User: The target is a DUF2750 domain-containing protein from Alteromonadaceae: MTNKNDVIAQSDPQSRYLFFMQSAVDHQEIWILNDSDGCVMFNTDDEDCVPVWPSQEHAQAWAVDEWQDCEAKSIELKVWLERWTRGLEGDELAVVVFPNIEQEGYVMDPEELDAALRKKMNKQQSR

The starting nanobody, numbered sequentially: QVQLQESGGGLVQPGGSLRLSCAASGTFSGSNYLGWYRQAPGKERELVASIFMFKSTEYAESVEGRFTISRDNVKNTLYLQMNSLKPEDTAMYYCRDEDADSWGQGTQVTVSS

Predicted starting complex, target first:
Amino acid sequence: MTNKNDVIAQSDPQSRYLFFMQSAVDHQEIWILNDSDGCVMFNTDDEDCVPVWPSQEHAQAWAVDEWQDCEAKSIELKVWLERWTRGLEGDELAVVVFPNIEQEGYVMDPEELDAALRKKMNKQQSR
Amino acid sequence: QVQLQESGGGLVQPGGSLRLSCAASGTFSGSNYLGWYRQAPGKERELVASIFMFKSTEYAESVEGRFTISRDNVKNTLYLQMNSLKPEDTAMYYCRDEDADSWGQGTQVTVSS
């Protein structure tokens, strides 16, 4: 069965990225997946990535199989920009934005995502 | 639900050392960003040290090289090792879970001759 969230989750990476950016600014939050050890990461061939999602529902949908004990967790956008960007840079982690079930999505350095979010926020405020 | 409790404060002479501990009633391991703050009388609460996920740490310039933050996810405890203490380090020290926006009750550190 397909609903609005299922449609966007199945779209191409650029569409998911744009949806994520709009949602993060609109709701002032970013969603991650946490387990008992903290933030869940995807290990790729090139680098470790922290997956982020636009909503609780999109993140929580991943809590199946090997991630069944994980829980979606929101991070306030202000906290992300003030703390998480620097932390991710310091731990040399990338971000994968709104990955699909095959773990595909835009992979960004934390500073690139930070700049994009700030630009999106400023554009909305100046109106 | 996570409750935080600091310990290890006390009275110490300049040049001395103390190790602060912060225990959680739940689990720290689900927390990605933890920190120590301090507040001296008449001053604003300030960040002393923070630790993110694995290794990324940040220190106030005034404590760099003297203080070391660490976490032990097995013991569910956050630490602050304070060496070469100075009178200006005198303050109430607080543990904070940044993700949960939770604070401990504080432990007093007093450095005086």
């Amino acid at each position: 069965m397909t609903n609005k969230n299922d449609v966007i989750a199945q779209s191409d990476p650029q569409s998911r990225y744009l949806f994520f950016m709009q949602s993060a600014v609109d709701h002032q939050e970013i969603w991650i997946l946490n387990d008992s050890d903290g933030c869940v990461m995807f290990n790729t061939d090139d680098e470790d990535c922290v997956p982020v999602w636009p909503s609780q529902e999109h993140a929580q949908a991943w809590a199946v199989d090997e991630w069944q004990d994980c829980e979606a967790k929101s991070i306030e956008l202000k906290v992300w920009l003030e703390r998480w960007t620097r932390g991710l840079e310091g731990d040399e982690l990338a971000v994968v934005v709104f990955p699909n079930i095959e773990q595909e999505g835009y992979v960004m350095d934390p500073e690139e995502l930070d700049a994009a979010l700030r630009k999106k926020m400023n554009k909305q405020q100046s109106r | 639900q996570v409750q935080l409790q600091e310990s290890g404060g006390g009275l110490v002479q300049p040049g001395g050392s103390l190790r602060l501990s912060c225990a959680a009633s739940g689990t720290f391991s689900g927390s990605n960003y933890l920190g120590w703050y301090r507040q001296a009388p008449g001053k604003e609460r300030e960040l002393v040290a923070s630790i993110f996920m694995f290794k990324s740490t940040e220190y106030a310039e005034s404590v760099e090289g003297r203080f070391t933050i660490s976490r032990d996810n097995v013991k569910n405890t956050l630490y602050l090792q304070m060496n070469s203490l100075k009178p200006e380090d005198t303050a109430m020290y607080y543990c904070r879970d940044e993700d949960a926006d939770s604070w401990g009750q504080g432990t007093q550190v007093t450095v005086s001759s």

Advisor: All structures and outcomes here are computed predictions, untested by experiment.

User: The first step combines p.Ser29Phe in CDR1 with p.Phe54Tyr and p.Ser56Arg in CDR2. Ser29 hydrogen-bonds to target Ser36 and Gly38, Phe54 grazes target Asp91, and Ser56 meets target Gly90 and Asp91. What happens?

Advisor: The modelled interface deteriorates. Phe29 holds no steady contact, Tyr54 only brushes target Asp37, and Arg56 bonds to target Gly90 but leaves Asp91. The lost hydrogen bonds may explain it. The starting design remains the parent sequence.

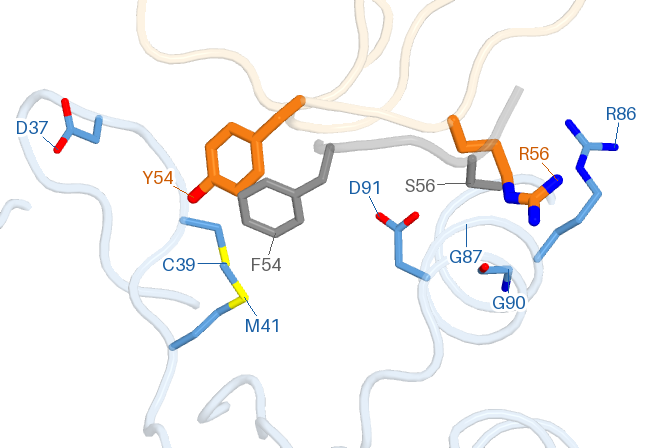
p.Ser56Arg and p.Phe54Tyr near target Asp37, Gly90 and Asp91, with old side chains gray, new ones orange and target residues blue. Here and below, any dashes link polar atoms that lie close in one sampled model; some don't hold up in repeat predictions, and the text doesn't count them.

User: What about p.Ser50Leu, where the CDR2 serine just reaches target Arg83?

Advisor: The modelled interface is about the same, so the edit is dropped. Leu50 rests against that arginine, apparently to little benefit.

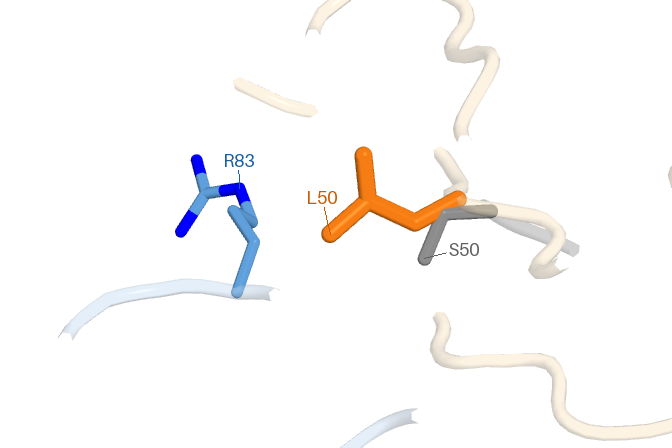
p.Ser50Leu beside target Arg83.

User: Next come p.Tyr33Gly in CDR1, p.Ser50Gly and p.Phe52Tyr in CDR2. Tyr33 and Ser50 adjoin target Arg83, while Phe52 lies against target Trp84, Gly87 and Leu88.

Advisor: The modelled interface deteriorates sharply, with no reliable placement of the binder. The glycines may loosen the loops, and the added hydroxyl may suit that nonpolar helical patch poorly. None is kept.

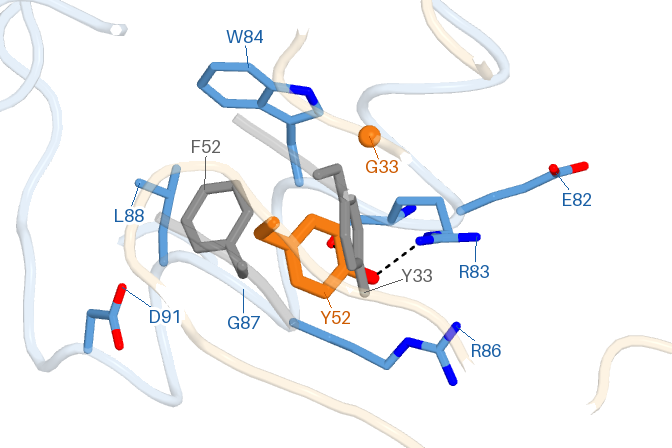
p.Phe52Tyr and p.Tyr33Gly near target Arg83, Trp84 and Leu88.

User: And p.Ser31Thr, p.Phe54Lys and p.Glu58Ile? Ser31 in CDR1 skims target Lys73, Phe54 skims target Asp91, and Glu58 in CDR2 pairs with target Arg86.

Advisor: There is little change in the modelled interface, and the parent sequence stays. Lys54 gains a salt bridge to target Asp48, Ile58 touches target Arg86 without one, and Thr31 has no stable contact. Gain and loss may cancel.

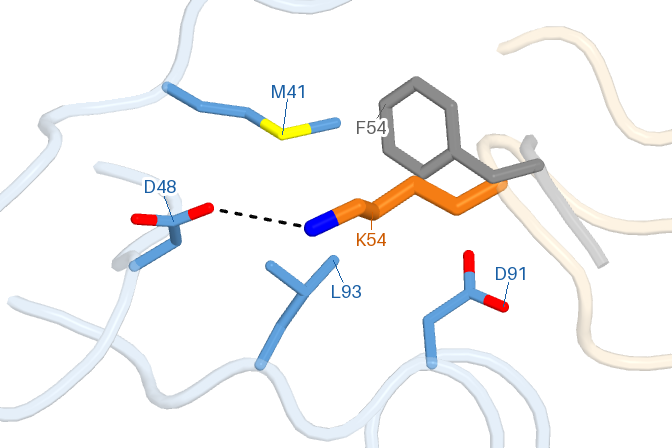
p.Phe54Lys among target Met41, Asp48 and Asp91.

User: What of p.Ser31Ile, p.Phe54Arg and p.Asp101His? Ser31 and Phe54 have those same faint contacts, and Asp101 in CDR3 has no steady partner.

Advisor: The modelled interface improves, and this becomes the parent sequence. Arg54 forms a salt bridge with target Asp48 and a backbone hydrogen bond to target Asp91. His101 hydrogen-bonds to target Glu76, while Ile31 makes no lasting contact. Both new partnerships plausibly suit these acidic sites, though this step cannot divide the credit.

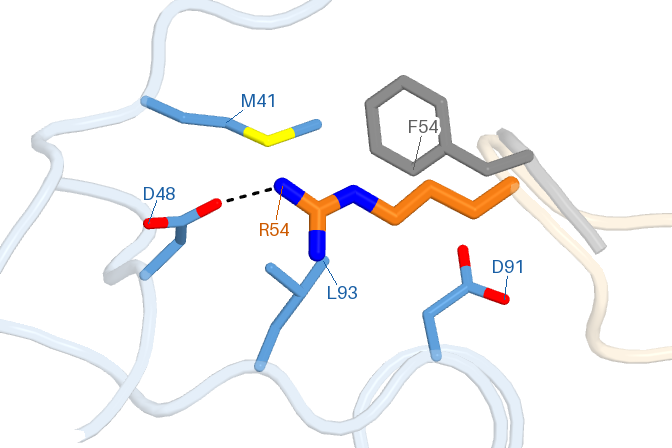
p.Phe54Arg among target Met41, Asp48 and Asp91.

User: Now p.Ser56Arg alone. Ser56 nestles against target Gly87 and Gly90, and its backbone bonds to target Asp91.

Advisor: Here the modelled interface deteriorates, so serine stays. Arg56 bonds to target Gly90 instead of Asp91, and binder Arg54 loses its salt bridge. The long side chain probably displaces the loop.

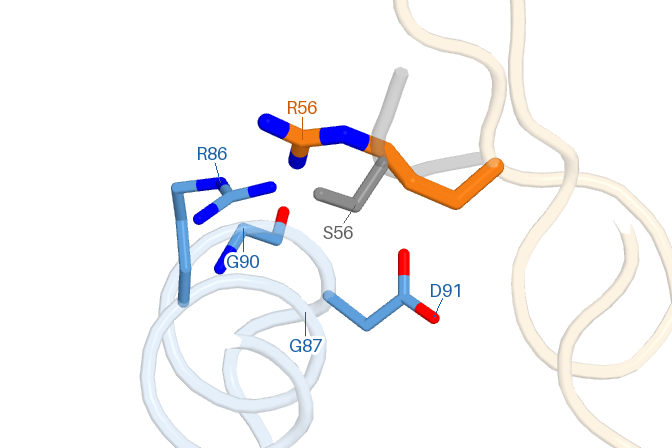
p.Ser56Arg near target Gly87, Gly90 and Asp91.

User: What does p.Arg54Phe do, given that Arg54 engages target Asp48 and Asp91?

Advisor: The modelled interface deteriorates, and arginine is retained. Phe54 merely grazes target Asp37, and neighbouring binder Lys55 loses its salt bridge to target Glu92. This single edit shows arginine's advantage, probably because its charge complements the acidic patch.

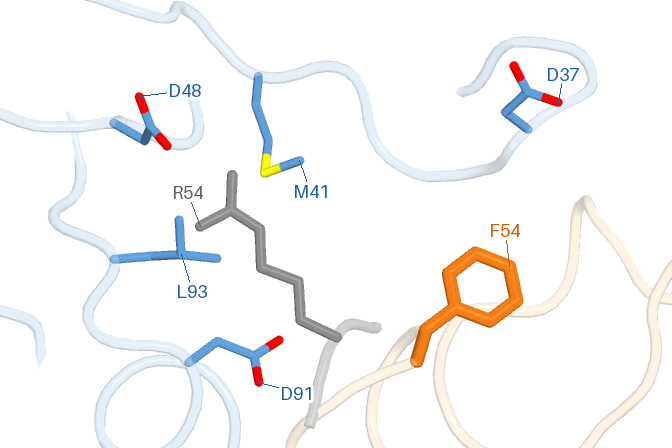
p.Arg54Phe near target Asp37, Asp48 and Asp91.

User: Consider p.Gly30Lys, p.Tyr33Gln and p.Phe52Trp. The Gly30 backbone in CDR1 bonds to target Asn34, Tyr33 covers target Arg83 and Trp84, and Phe52 contacts target Trp84, Gly87, Leu88 and Asp91.

Advisor: The modelled interface deteriorates badly, and all are discarded. Lys30 keeps the backbone bond, but Gln33 loses target Trp84. Trp52 occupies the same patch, while binder Lys55 loses its bonds to target Asp91 and Glu92. The larger ring may push CDR2 aside.

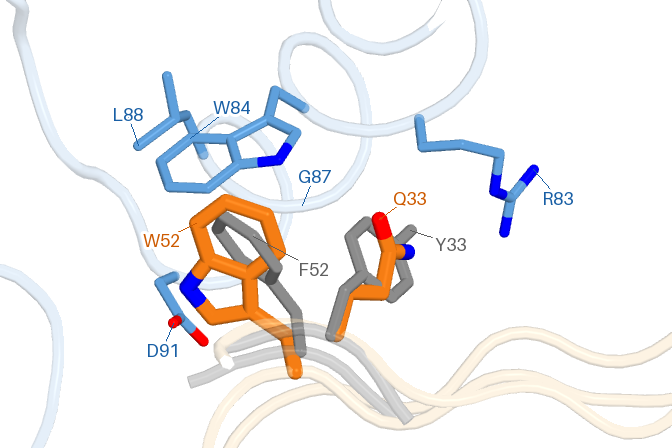
p.Phe52Trp and p.Tyr33Gln near target Arg83, Trp84 and Asp91.

User: How about p.Ser29Leu, p.Arg54Gly and p.Lys55Leu? Ser29 has no steady contact in this parent sequence, while Arg54 and Lys55 pair with target Asp48 and Glu92.

Advisor: The modelled interface deteriorates, leaving the parent sequence in place. Leu29 reaches target Glu71, but Gly54 and Leu55 cannot form salt bridges, the likely cost.

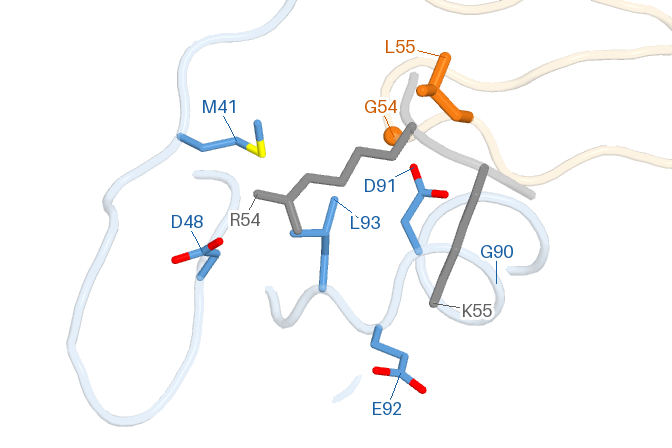
p.Arg54Gly and p.Lys55Leu near target Asp48, Asp91 and Glu92.

User: Then p.Asn32Phe, p.Phe52Glu and p.Ser56Asp. Asn32 in CDR1 bonds to target Asn34 and Cys39 and touches target Trp84. Phe52 and Ser56 lie along the target helix around Gly87.

Advisor: The modelled interface deteriorates severely, with no dependable binding arrangement, so none survives. Two acids near target Asp91 may be repelled, and phenylalanine cannot make the asparagine's side-chain hydrogen bonds.

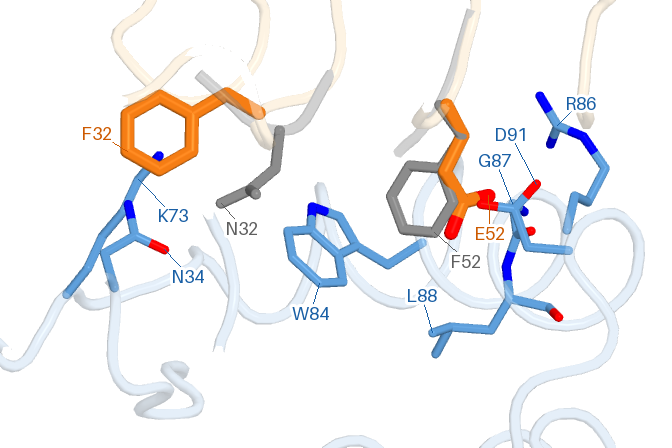
p.Asn32Phe and p.Phe52Glu, overlaid on the earlier pose, near target Asn34, Trp84 and Asp91.

User: And p.Asn32Gln, replacing that same asparagine beside target Asn34, Cys39 and Trp84?

Advisor: With this edit the modelled interface improves, giving a new parent sequence. Gln32 gives up the bond to the target Cys39 backbone but hydrogen-bonds to both target Asn34 and Lys73, with its packing intact. One extra methylene seems to let the amide bridge them.

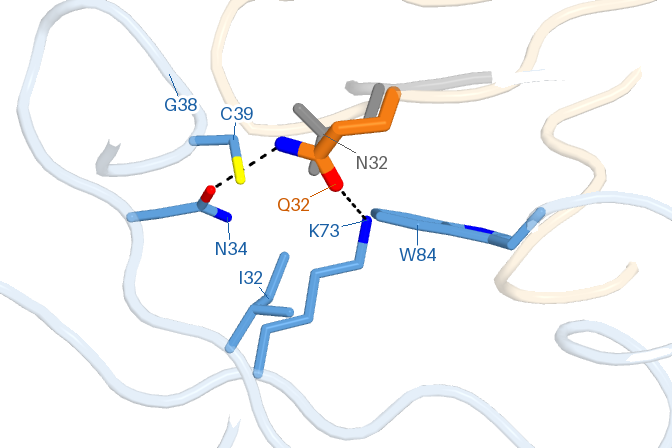
p.Asn32Gln among target Asn34, Cys39, Lys73 and Trp84.

User: Next are p.Ser29Met, p.Lys55Arg and p.Ser56Leu. Ser29 now bonds to target Ser36 and touches Asp37, Lys55 pairs with target Glu92, and Ser56 meets target Gly90 and Asp91.

Advisor: The modelled interface deteriorates, and the edits are set aside. Met29 trades its hydrogen bond for packing on target Gly38, while Arg55 and Leu56 preserve the main contacts. These small differences do not clearly explain the result.

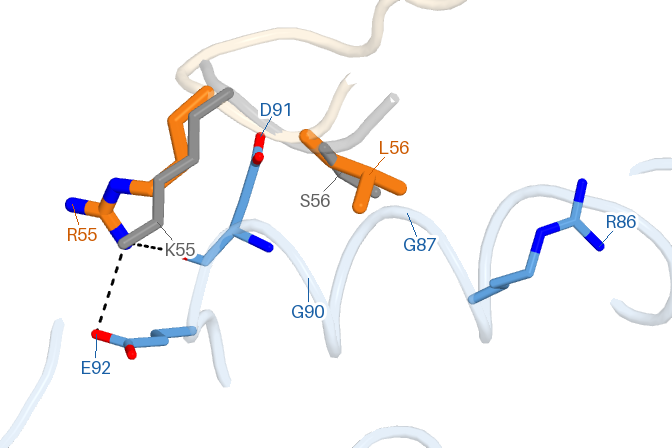
p.Ser56Leu and p.Lys55Arg near target Gly90, Asp91 and Glu92.

User: What follows from p.Ile31Ser, p.Gln32Asn and p.His101Gly? Ile31 brushes target Lys73, Gln32 bonds to target Asn34 and Lys73, and His101 to target Glu76.

Advisor: The modelled interface deteriorates greatly, so the parent sequence stands. Ser31 still brushes the lysine, but Asn32 no longer bonds to it, and Gly101 loses the glutamate. Asparagine is already the poorer choice at 32, and removing histidine may add to the damage.

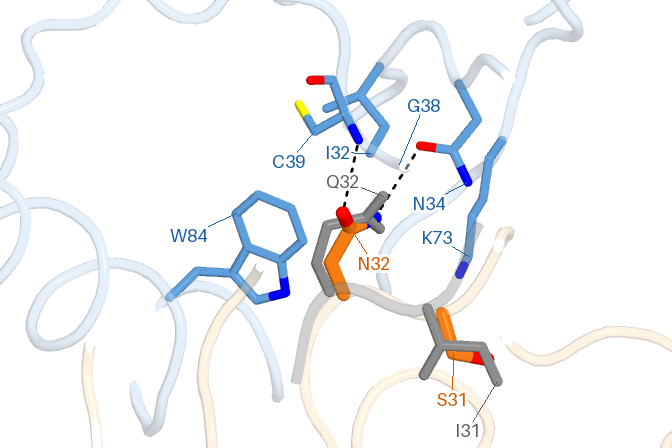
p.Gln32Asn and p.Ile31Ser near target Asn34, Cys39 and Lys73.

User: Take p.Ile31Asn, p.Phe52Tyr and p.Asp99Gly. Ile31 skims target Lys73, and Phe52 sits on the patch around target Leu88. Asp99 in CDR3 pairs with target Lys73, bonds to Trp84 and touches Ile75.

Advisor: The modelled interface deteriorates drastically, and the binder has no credible position. Losing the well-connected aspartate could be responsible, as could tyrosine at 52, which also features in an earlier collapse. All are rejected.

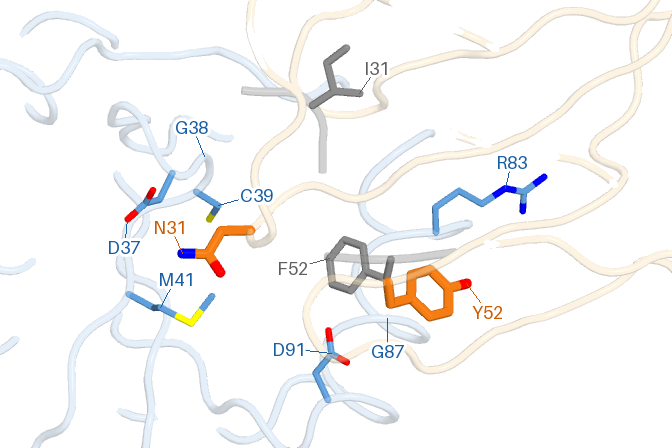
p.Phe52Tyr and p.Ile31Asn near target Cys39, Gly87 and Asp91.

User: What about p.Ser29Ala, p.Gly30Gln and p.Ser50Ala? Ser29 bonds to target Ser36, the Gly30 backbone to target Asn34 and Lys73, and Ser50 now to target Arg83.

Advisor: The modelled interface improves, and all three enter the parent sequence. Gln30 keeps the backbone bonds, leans on target Asn34 and adds a hydrogen bond to the target Asp35 backbone. Ala29 touches target Asp37, and Ala50 has no steady partner. Glutamine's reach is a plausible cause, though it is not tested alone.

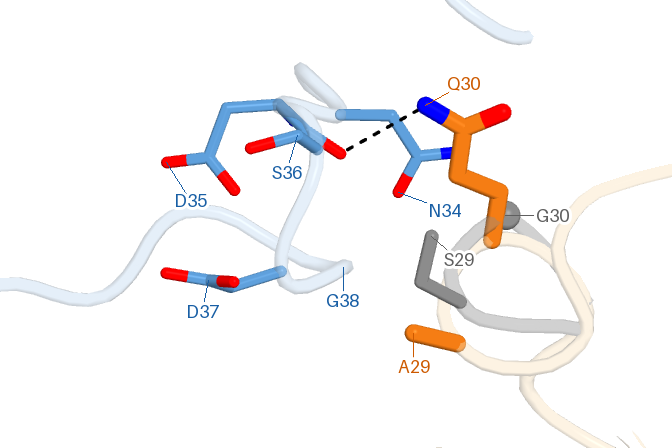
p.Gly30Gln and p.Ser29Ala along target Asn34, Asp35 and Asp37.

User: Now p.Tyr33Leu, p.Lys55Gly and p.Ala100Glu. Tyr33 spans target Arg83, Trp84 and Gly87, Lys55 pairs with target Glu92, and Ala100 in CDR3 has no regular contact.

Advisor: The modelled interface holds roughly level, and nothing is adopted. Leu33 touches only target Arg83, Gly55 keeps a backbone bond to target Asp91, and Glu100 grazes target Lys73. The ring and the lysine's salt bridge appear dispensable in this combination.

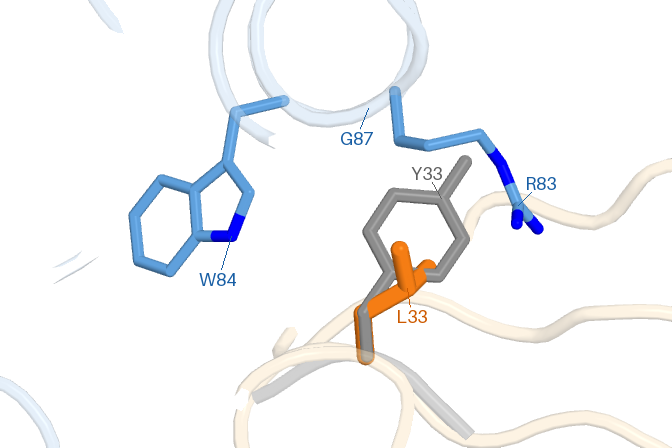
p.Tyr33Leu beside target Arg83, Trp84 and Gly87.

User: And p.Tyr33Leu and p.Ala100Glu with p.Ala50Ser, where Ala50 also lacks a steady partner?

Advisor: Again the modelled interface is essentially unchanged, as is the parent sequence. Leu33 and Glu100 behave as before, and Ser50 regains its bond to target Arg83, which seems to matter little.

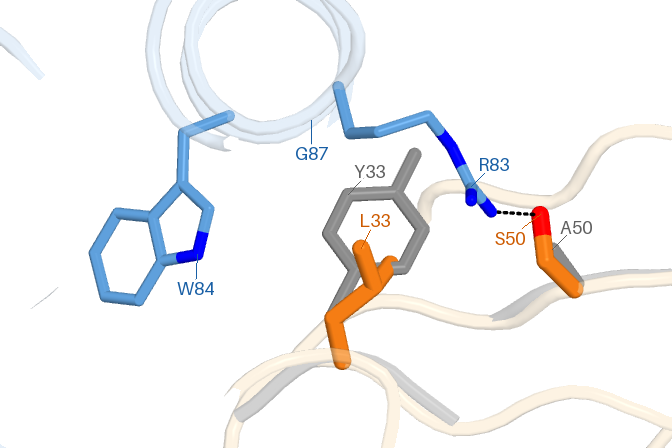
p.Tyr33Leu and p.Ala50Ser near target Arg83 and Trp84.

User: What does p.Glu98Arg do? Glu98 in CDR3 forms a salt bridge with target Arg83.

Advisor: The modelled interface deteriorates, so glutamate stays. Arg98 brings positive charge near target Arg83 and Arg86, and binder Asp99 abandons target Lys73 for Arg83. Repulsion probably rearranges the loop.

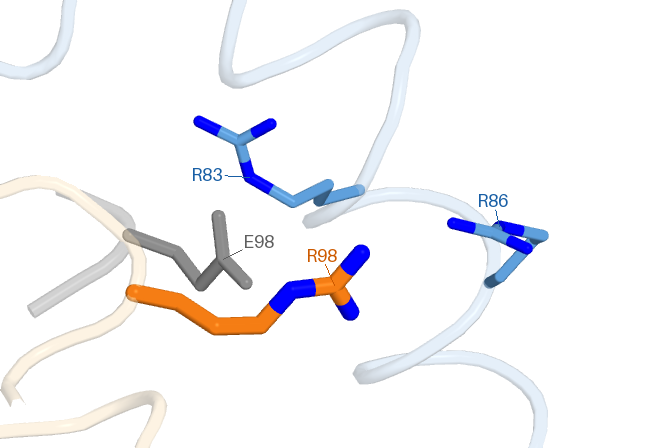
p.Glu98Arg facing target Arg83 and Arg86.

User: Which design is best overall, and what does this target want?

Advisor: The best carries p.Ser29Ala, p.Gly30Gln, p.Ser31Ile, p.Asn32Gln, p.Ser50Ala, p.Phe54Arg and p.Asp101His, and its confidently modelled interface improves greatly on the start: QVQLQESGGGLVQPGGSLRLSCAASGTFAQIQYLGWYRQAPGKERELVAAIFMRKSTEYAESVEGRFTISRDNVKNTLYLQMNSLKPEDTAMYYCRDEDAHSWGQGTQVTVSS

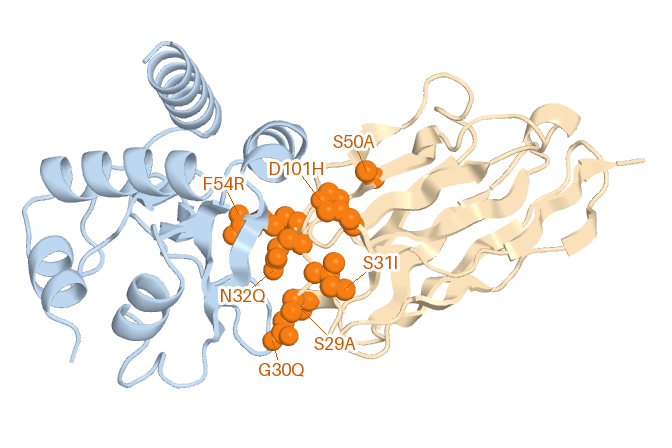
The final complex, with the target pale blue, the binder pale orange and side chains that differ from the start as orange spheres.

The predictions favor glutamine at binder position 32, bridging target Asn34 and Lys73, arginine at 54 against target Asp48 and Asp91, and glutamate at 98 opposite target Arg83. Single edits support each, along with serine over arginine at 56.

Evidence from combined edits points to phenylalanine at binder position 52 on target Trp84 and Leu88, aspartate at 99 by target Lys73, histidine at 101 by target Glu76, and glutamine at 30 beside a small residue at 29. Position 33 appears to accept tyrosine or leucine, and 50 tolerates alanine, serine or leucine.

The predictions argue against replacing binder Phe52, adding bulk at 29 or 56, removing the positive charge at 54, or placing one at 98.